Side-chain requirements of a helical minibinder against a DUF3019 protein

An exposed phenylalanine on a β-strand marked the binding site on the target, a DUF3019 domain-containing protein from Marinicella sediminis. A lysine and an aspartate lay nearby, giving an 85-residue minibinder both nonpolar and charged surface to meet. All structures and binding effects described here were computed, and none was measured.

Target sequence: MWQPLLWAQQPDTADQGVKLIIKPHICVAPRGESSCISWIDVFWESDQATDLCLYVSEQDQSLKCWQQQLAGSHRHHVTLINNLDFWLASIQNNTLLARSTVKFAALQPHRKHNRRRNALPWSFQNP

Starting binder sequence: ARNRRAIKEIIFAIIDAMEEIMIMIIRYIEENDDDDDDDDDGDDEDEAAFRRAFNERIRRIIRRIYQRIRSALFDFIERLMDDDA

In the starting model, that phenylalanine, F43, was covered by F12 from the binder's first helix and by F74, I77 and M81 from its second. Binder D16 and R70 formed salt bridges with target K23 and D41, respectively, while binder E19 hydrogen-bonded to the backbone of target H25 and I26. Each mutant was made from, and compared with, the best design so far, called the template.

The first mutant, E30Q, was predicted to leave binding essentially unchanged and was not kept. The glutamate, in the first helix, had rested against target L107. Glutamine preserved that contact, touched target R31 and hydrogen-bonded to the Q108 backbone, while binder D34 gained a salt bridge to R31. These additions brought no evident advantage.

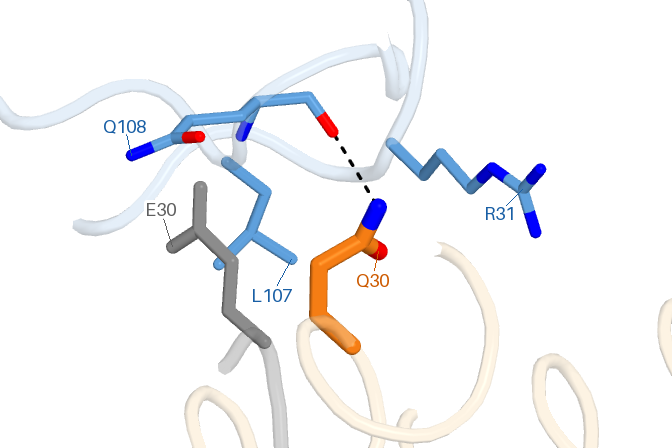
E30Q is shown with the old side chain in gray, the new one in orange, and target R31, L107 and Q108 in blue. Each close-up shows one of several predicted models, with close polar atoms joined by dashes; a bond that most other predictions lack is treated as absent in the text.

F74Y/E78I was predicted to weaken binding greatly. In the second helix, F74 had lain across target D41, V42, F43 and S73, and E78 had hydrogen-bonded to S73. The mutant could not be placed reliably on the target. Burial of the added hydroxyl or loss of the hydrogen bond might have been responsible.

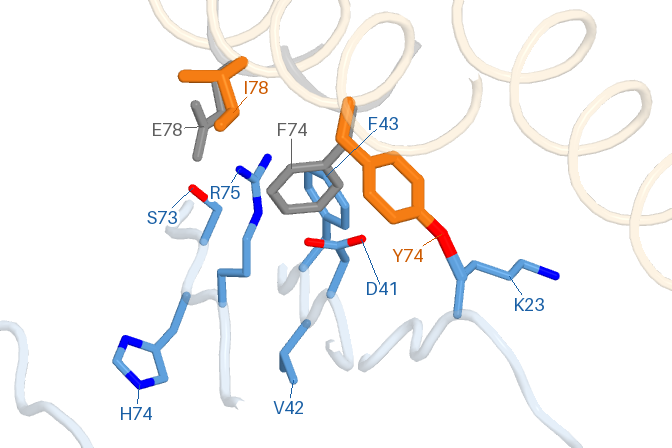
F74Y/E78I is shown with target D41, V42, F43 and S73.

R70P was also predicted to bind far more weakly, with no dependable bound arrangement. Besides pairing with target D41, the arginine had hydrogen-bonded to the backbone of target K23 and W39. Proline could supply none of these interactions and probably distorted the second helix as well.

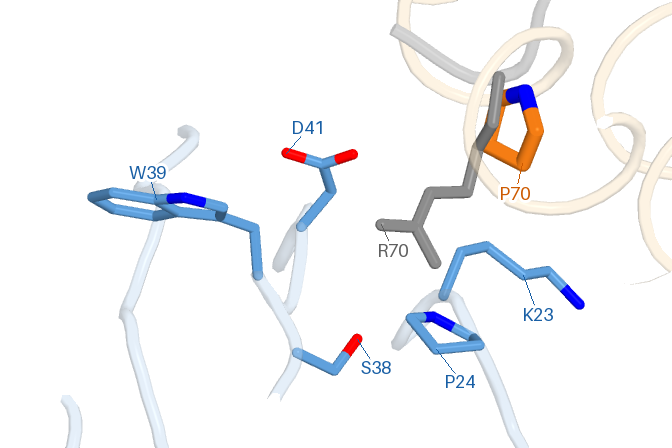
R70P is shown with target K23, W39 and D41.

The pair E30Q/A85Q was predicted to strengthen binding and became the template. Position 30 stayed against target L107, and binder E19 gained a hydrogen bond to target H25, but neither alanine nor glutamine at the C-terminus held a steady contact. Since E30Q alone had been neutral, the gain presumably involved A85Q, alone or in combination, although the contacts did not show how.

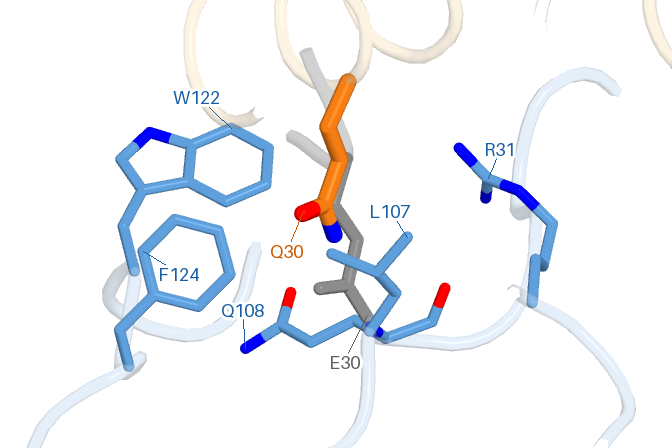
E30Q is shown with target R31, L107, Q108, W122 and F124.

I23V/S71D was predicted to bind more weakly. In the first helix, the shorter valine only grazed target I26, against which isoleucine had packed. In the second, aspartate replaced the serine's hydrogen bond to target R75 with a salt bridge, but brought its negative charge close to target D41. The binder shifted, and its D75 lost a salt bridge to R75. Looser packing and repulsion may have outweighed new contacts with target R31 and Q69.

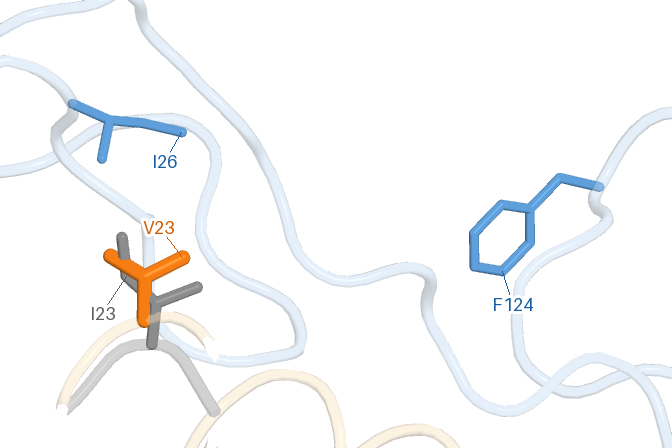
I23V is shown beside target I26 and F124.

For F74E, the prediction was much weaker binding and no well-defined complex. The phenyl ring had spanned target D41, V42, F43, S73 and R75. Glutamate probably failed to cover this broad surface, and its charge would have been unwelcome beside D41.

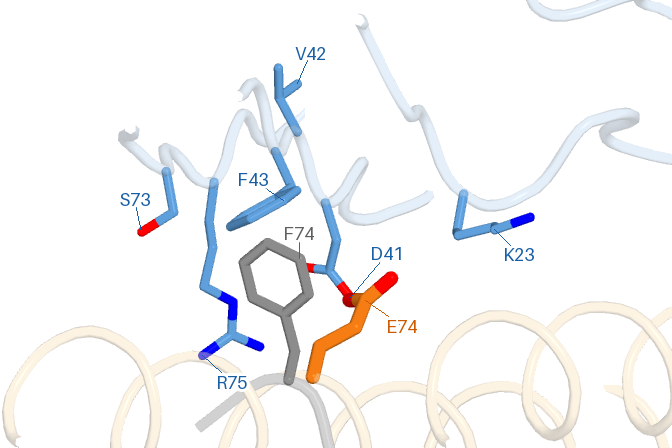
F74E is overlaid on the earlier design's pose, with target D41, F43, S73 and R75.

F12R/E56N was predicted to weaken binding sharply, leaving the binder's placement uncertain. F12 had packed against target I21 and F43, whereas E56, in the second helix, only brushed target P30 and R31. Putting a charge on the nonpolar patch seemed the likelier cause, though neither mutation was tested alone.

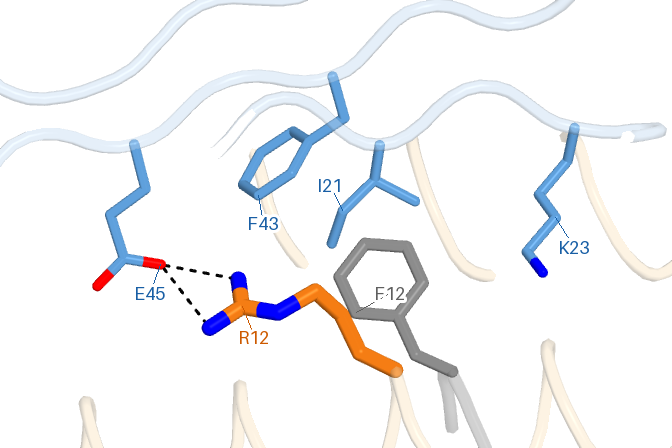
F12R is shown with target I21, K23, F43 and E45.

The mutant D16Y/E78L was predicted to bind far more weakly and gave no credible complex. It removed both the D16 salt bridge to target K23 and the E78 hydrogen bond to target S73. More hydrophobic side chains may have suited these polar partners poorly, but the two effects could not be separated.

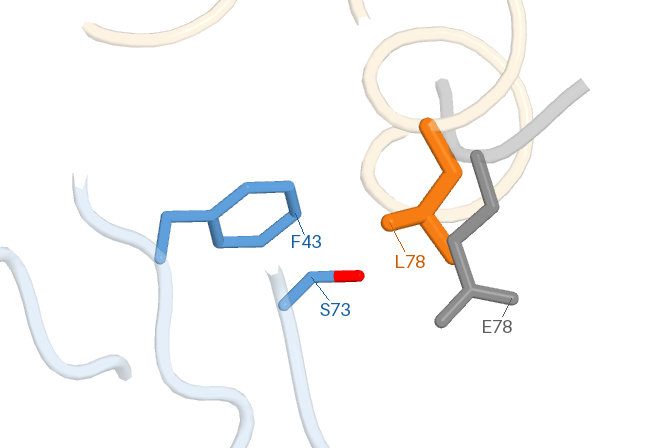
E78L is shown beside target F43 and S73.

I23D was predicted to weaken binding severely, and no reliable pose emerged. Isoleucine had offered target I26 a nonpolar partner, whereas a carboxylate there would probably have had to shed water without compensation.

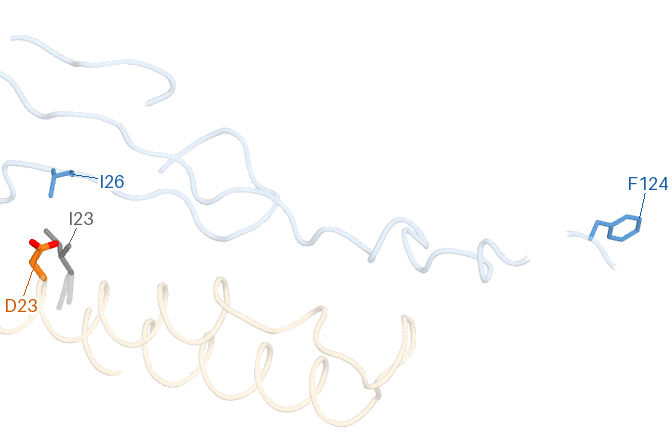
I23D is shown beside target I26 and F124.

With D36T/F74N, binding was again predicted to be much weaker and the geometry was unresolved. Binder D36, in the first helix, had made no lasting contact, so suspicion fell on removal of the ring from the surface around target F43. That reading agreed with F74E and suggested that even an uncharged polar side chain was a poor substitute.

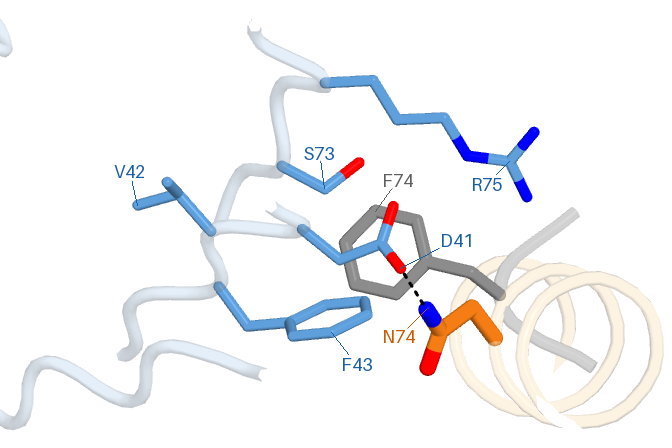
F74N is shown with target D41, V42, F43, S73 and R75.

E56Q/R70W was predicted to bind far more weakly, without a trustworthy pose. E56 had been marginal to the interface, making the loss of R70 the more plausible explanation. Tryptophan offered bulk, but no charge for target D41 and only one side-chain donor for the backbone of target K23 and W39.

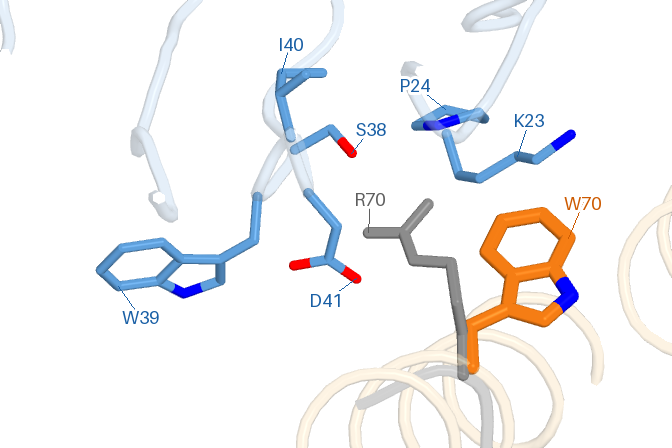
R70W is overlaid on the earlier design's pose, with target K23, W39 and D41.

F12L/I23V was predicted to weaken binding greatly, and its position on the target was unclear. Both mutations shrank nonpolar side chains in the first helix, one facing target I21 and F43 and the other target I26. Trimming both may have left that helix with too little packing.

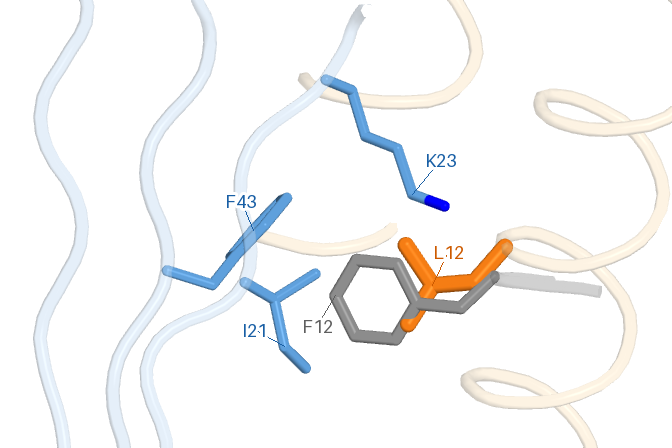
F12L is shown with target I21, K23 and F43.

M81Q was predicted to bind more tightly and was carried forward. Near the end of the second helix, methionine had leaned on target F43, whereas glutamine lay against target A71. Binder F12, R70 and F74 also gained packing against target K23, D41 and H74, respectively. A polar residue at this edge may have let the central side chains settle more closely.

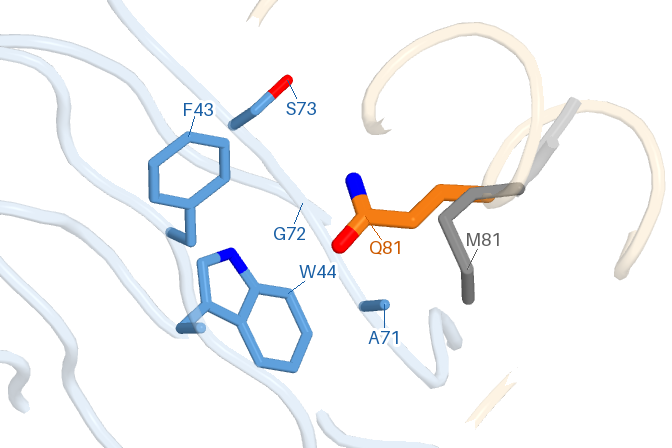
M81Q is shown with target F43, A71 and G72.

Added to that template, I15M was predicted to strengthen binding and was likewise retained. Isoleucine in the first helix had packed only against target K23, but the longer, unbranched methionine also reached target D41 and F43. The binder shifted, losing the packing of its I23 on target I26 and of its R70 on target K23, along with the hydrogen bond from its R63 to the target V28 backbone. R70 also came near the like charge of target R75. Better filling of the centre apparently outweighed these costs.

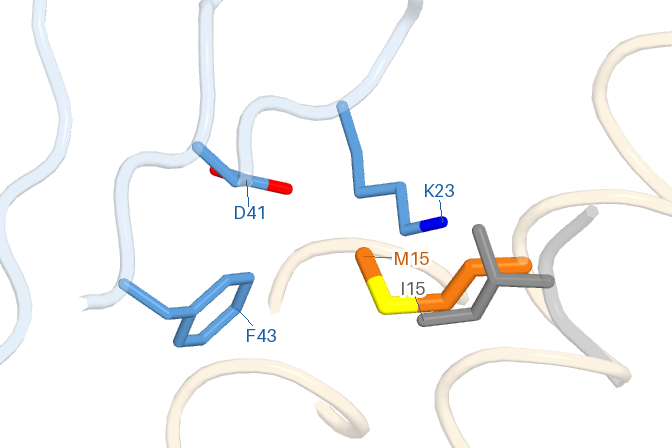
I15M is shown with target K23, D41 and F43.

R59F/R70Y was predicted to bind much more weakly. In the second helix, R59 had scarcely reached target P30, and phenylalanine found no stable partner. Y70 packed against target K23 and D41 in a shifted pose, but lacked the arginine's salt bridge and backbone hydrogen bonds. New contacts from binder I26 to target L107 and from binder S71 to target R75 evidently did not compensate.

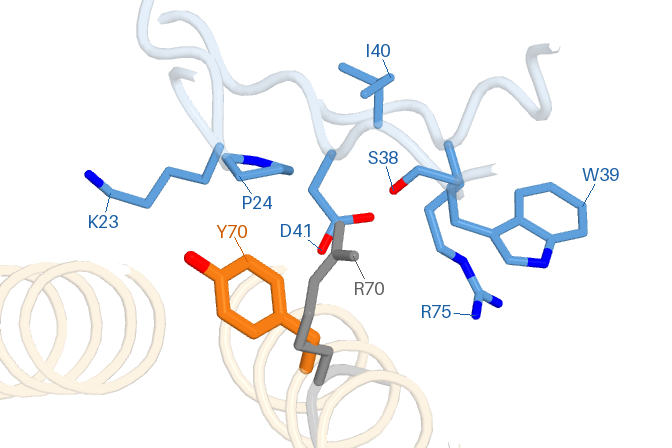
R70Y is shown with target K23, W39, D41 and R75.

R70Y alone was also predicted to weaken binding greatly, so the loss did not require R59F. The binder moved, and tyrosine merely rested against target K23. Together with the proline and tryptophan mutants, this suggested that packing could not replace the arginine's polar network.

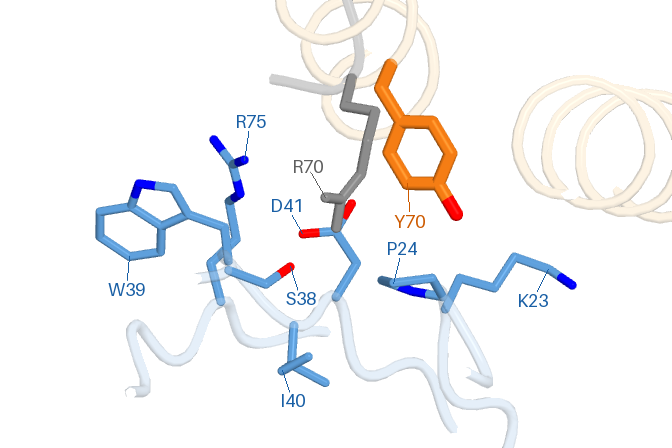
The single mutation R70Y is shown with target K23, W39, D41 and R75.

F12L on its own was predicted to bind about as tightly as the template, which was left unchanged. Despite a shift in pose, leucine met the same target residues as phenylalanine, namely I21, K23 and F43. An aromatic ring thus appeared dispensable here. The earlier loss with F12L/I23V may have reflected I23V, the combination, or a template that still lacked M15 and Q81.

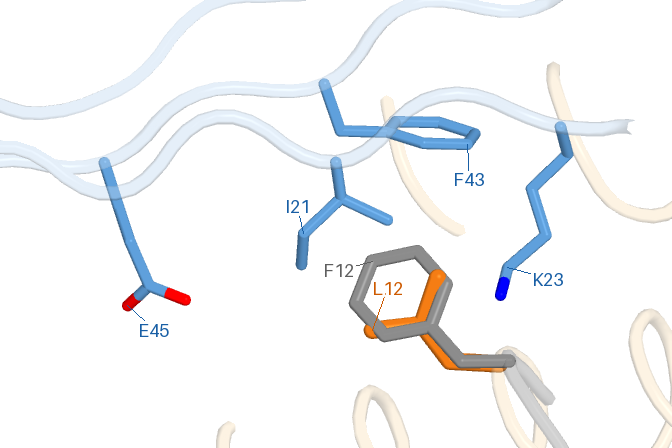
F12L is shown with target I21, K23, F43 and E45.

Mutation of the binder's own residue 41, D41T, was predicted to make no appreciable difference and was not adopted. Neither side chain at this loop position engaged the target steadily, consistent with the lack of effect.

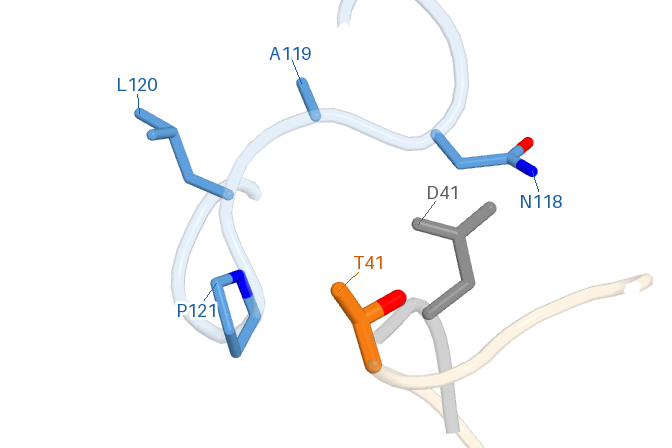
Binder mutation D41T is shown with target N118, A119, L120 and P121.

I77W/Q81F was predicted to weaken binding. Tryptophan extended the isoleucine's contact with target F43 to E45, G72 and S73, and binder E78 gained a hydrogen bond to S73. However, phenylalanine kept only the packing against target A71, losing the hydrogen bond that Q81 made to the G72 backbone in this template. As the pose shifted, binder R70 lost its bond to the target K23 backbone, and binder Q85 left target Q69. The added bulk seemed to cost more in polar contacts than it returned in packing.

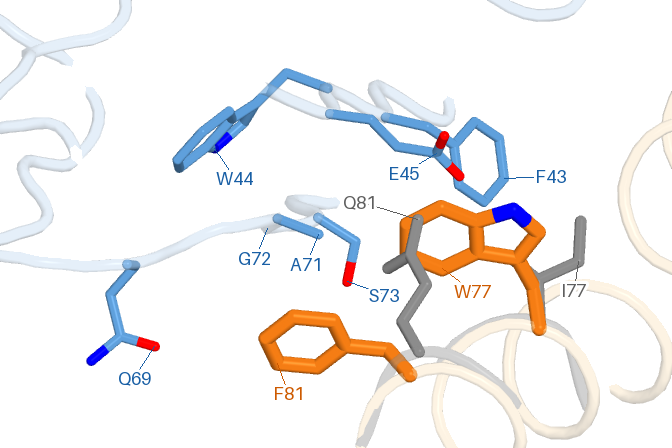
I77W/Q81F is shown with target F43, E45, Q69, A71, G72 and S73.

The best design overall therefore carried I15M/E30Q/M81Q/A85Q. Its interface was modelled with confidence, and it was predicted to bind far more tightly than the starting design.

Final binder sequence: ARNRRAIKEIIFAIMDAMEEIMIMIIRYIQENDDDDDDDDDGDDEDEAAFRRAFNERIRRIIRRIYQRIRSALFDFIERLQDDDQ

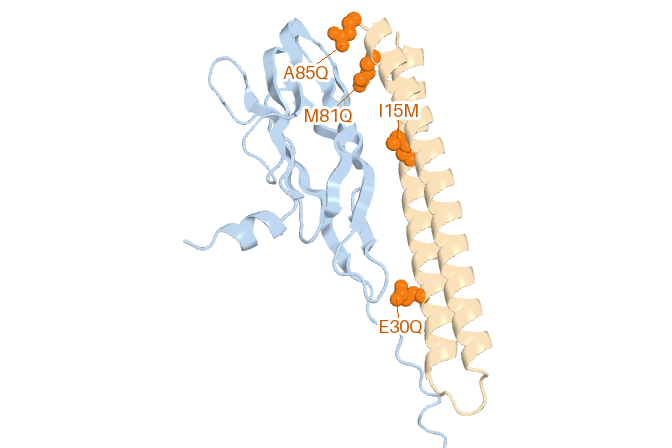
The final complex is shown with the target in pale blue, the binder in pale orange, and side chains that differ from the start as orange spheres.

Taken together, the predictions favored a nonpolar cover over target F43, built from phenylalanine at binder position 74, methionine at 15, isoleucine at 77 and phenylalanine or, in the final template, leucine at 12. Beside it they favored arginine at 70, pairing with target D41 and bonding to the K23 and W39 backbone. The best design also retained D16 opposite target K23, E19 against the target H25 and I26 backbone, and a nonpolar I23, which finally lay on target V28. At the margins the predictions favored glutamine, with Q81 meeting target A71 and G72, and the jointly introduced Q30 and Q85 reaching target L107 and Q69, respectively. They argued against replacing R70 or placing an acidic residue at 23 or 74. Less directly, through paired mutations, they also disfavored other polar groups at 74, a charge at 12, hydrophobic replacements at 16 and 78, and bulky aromatics at 77 and 81.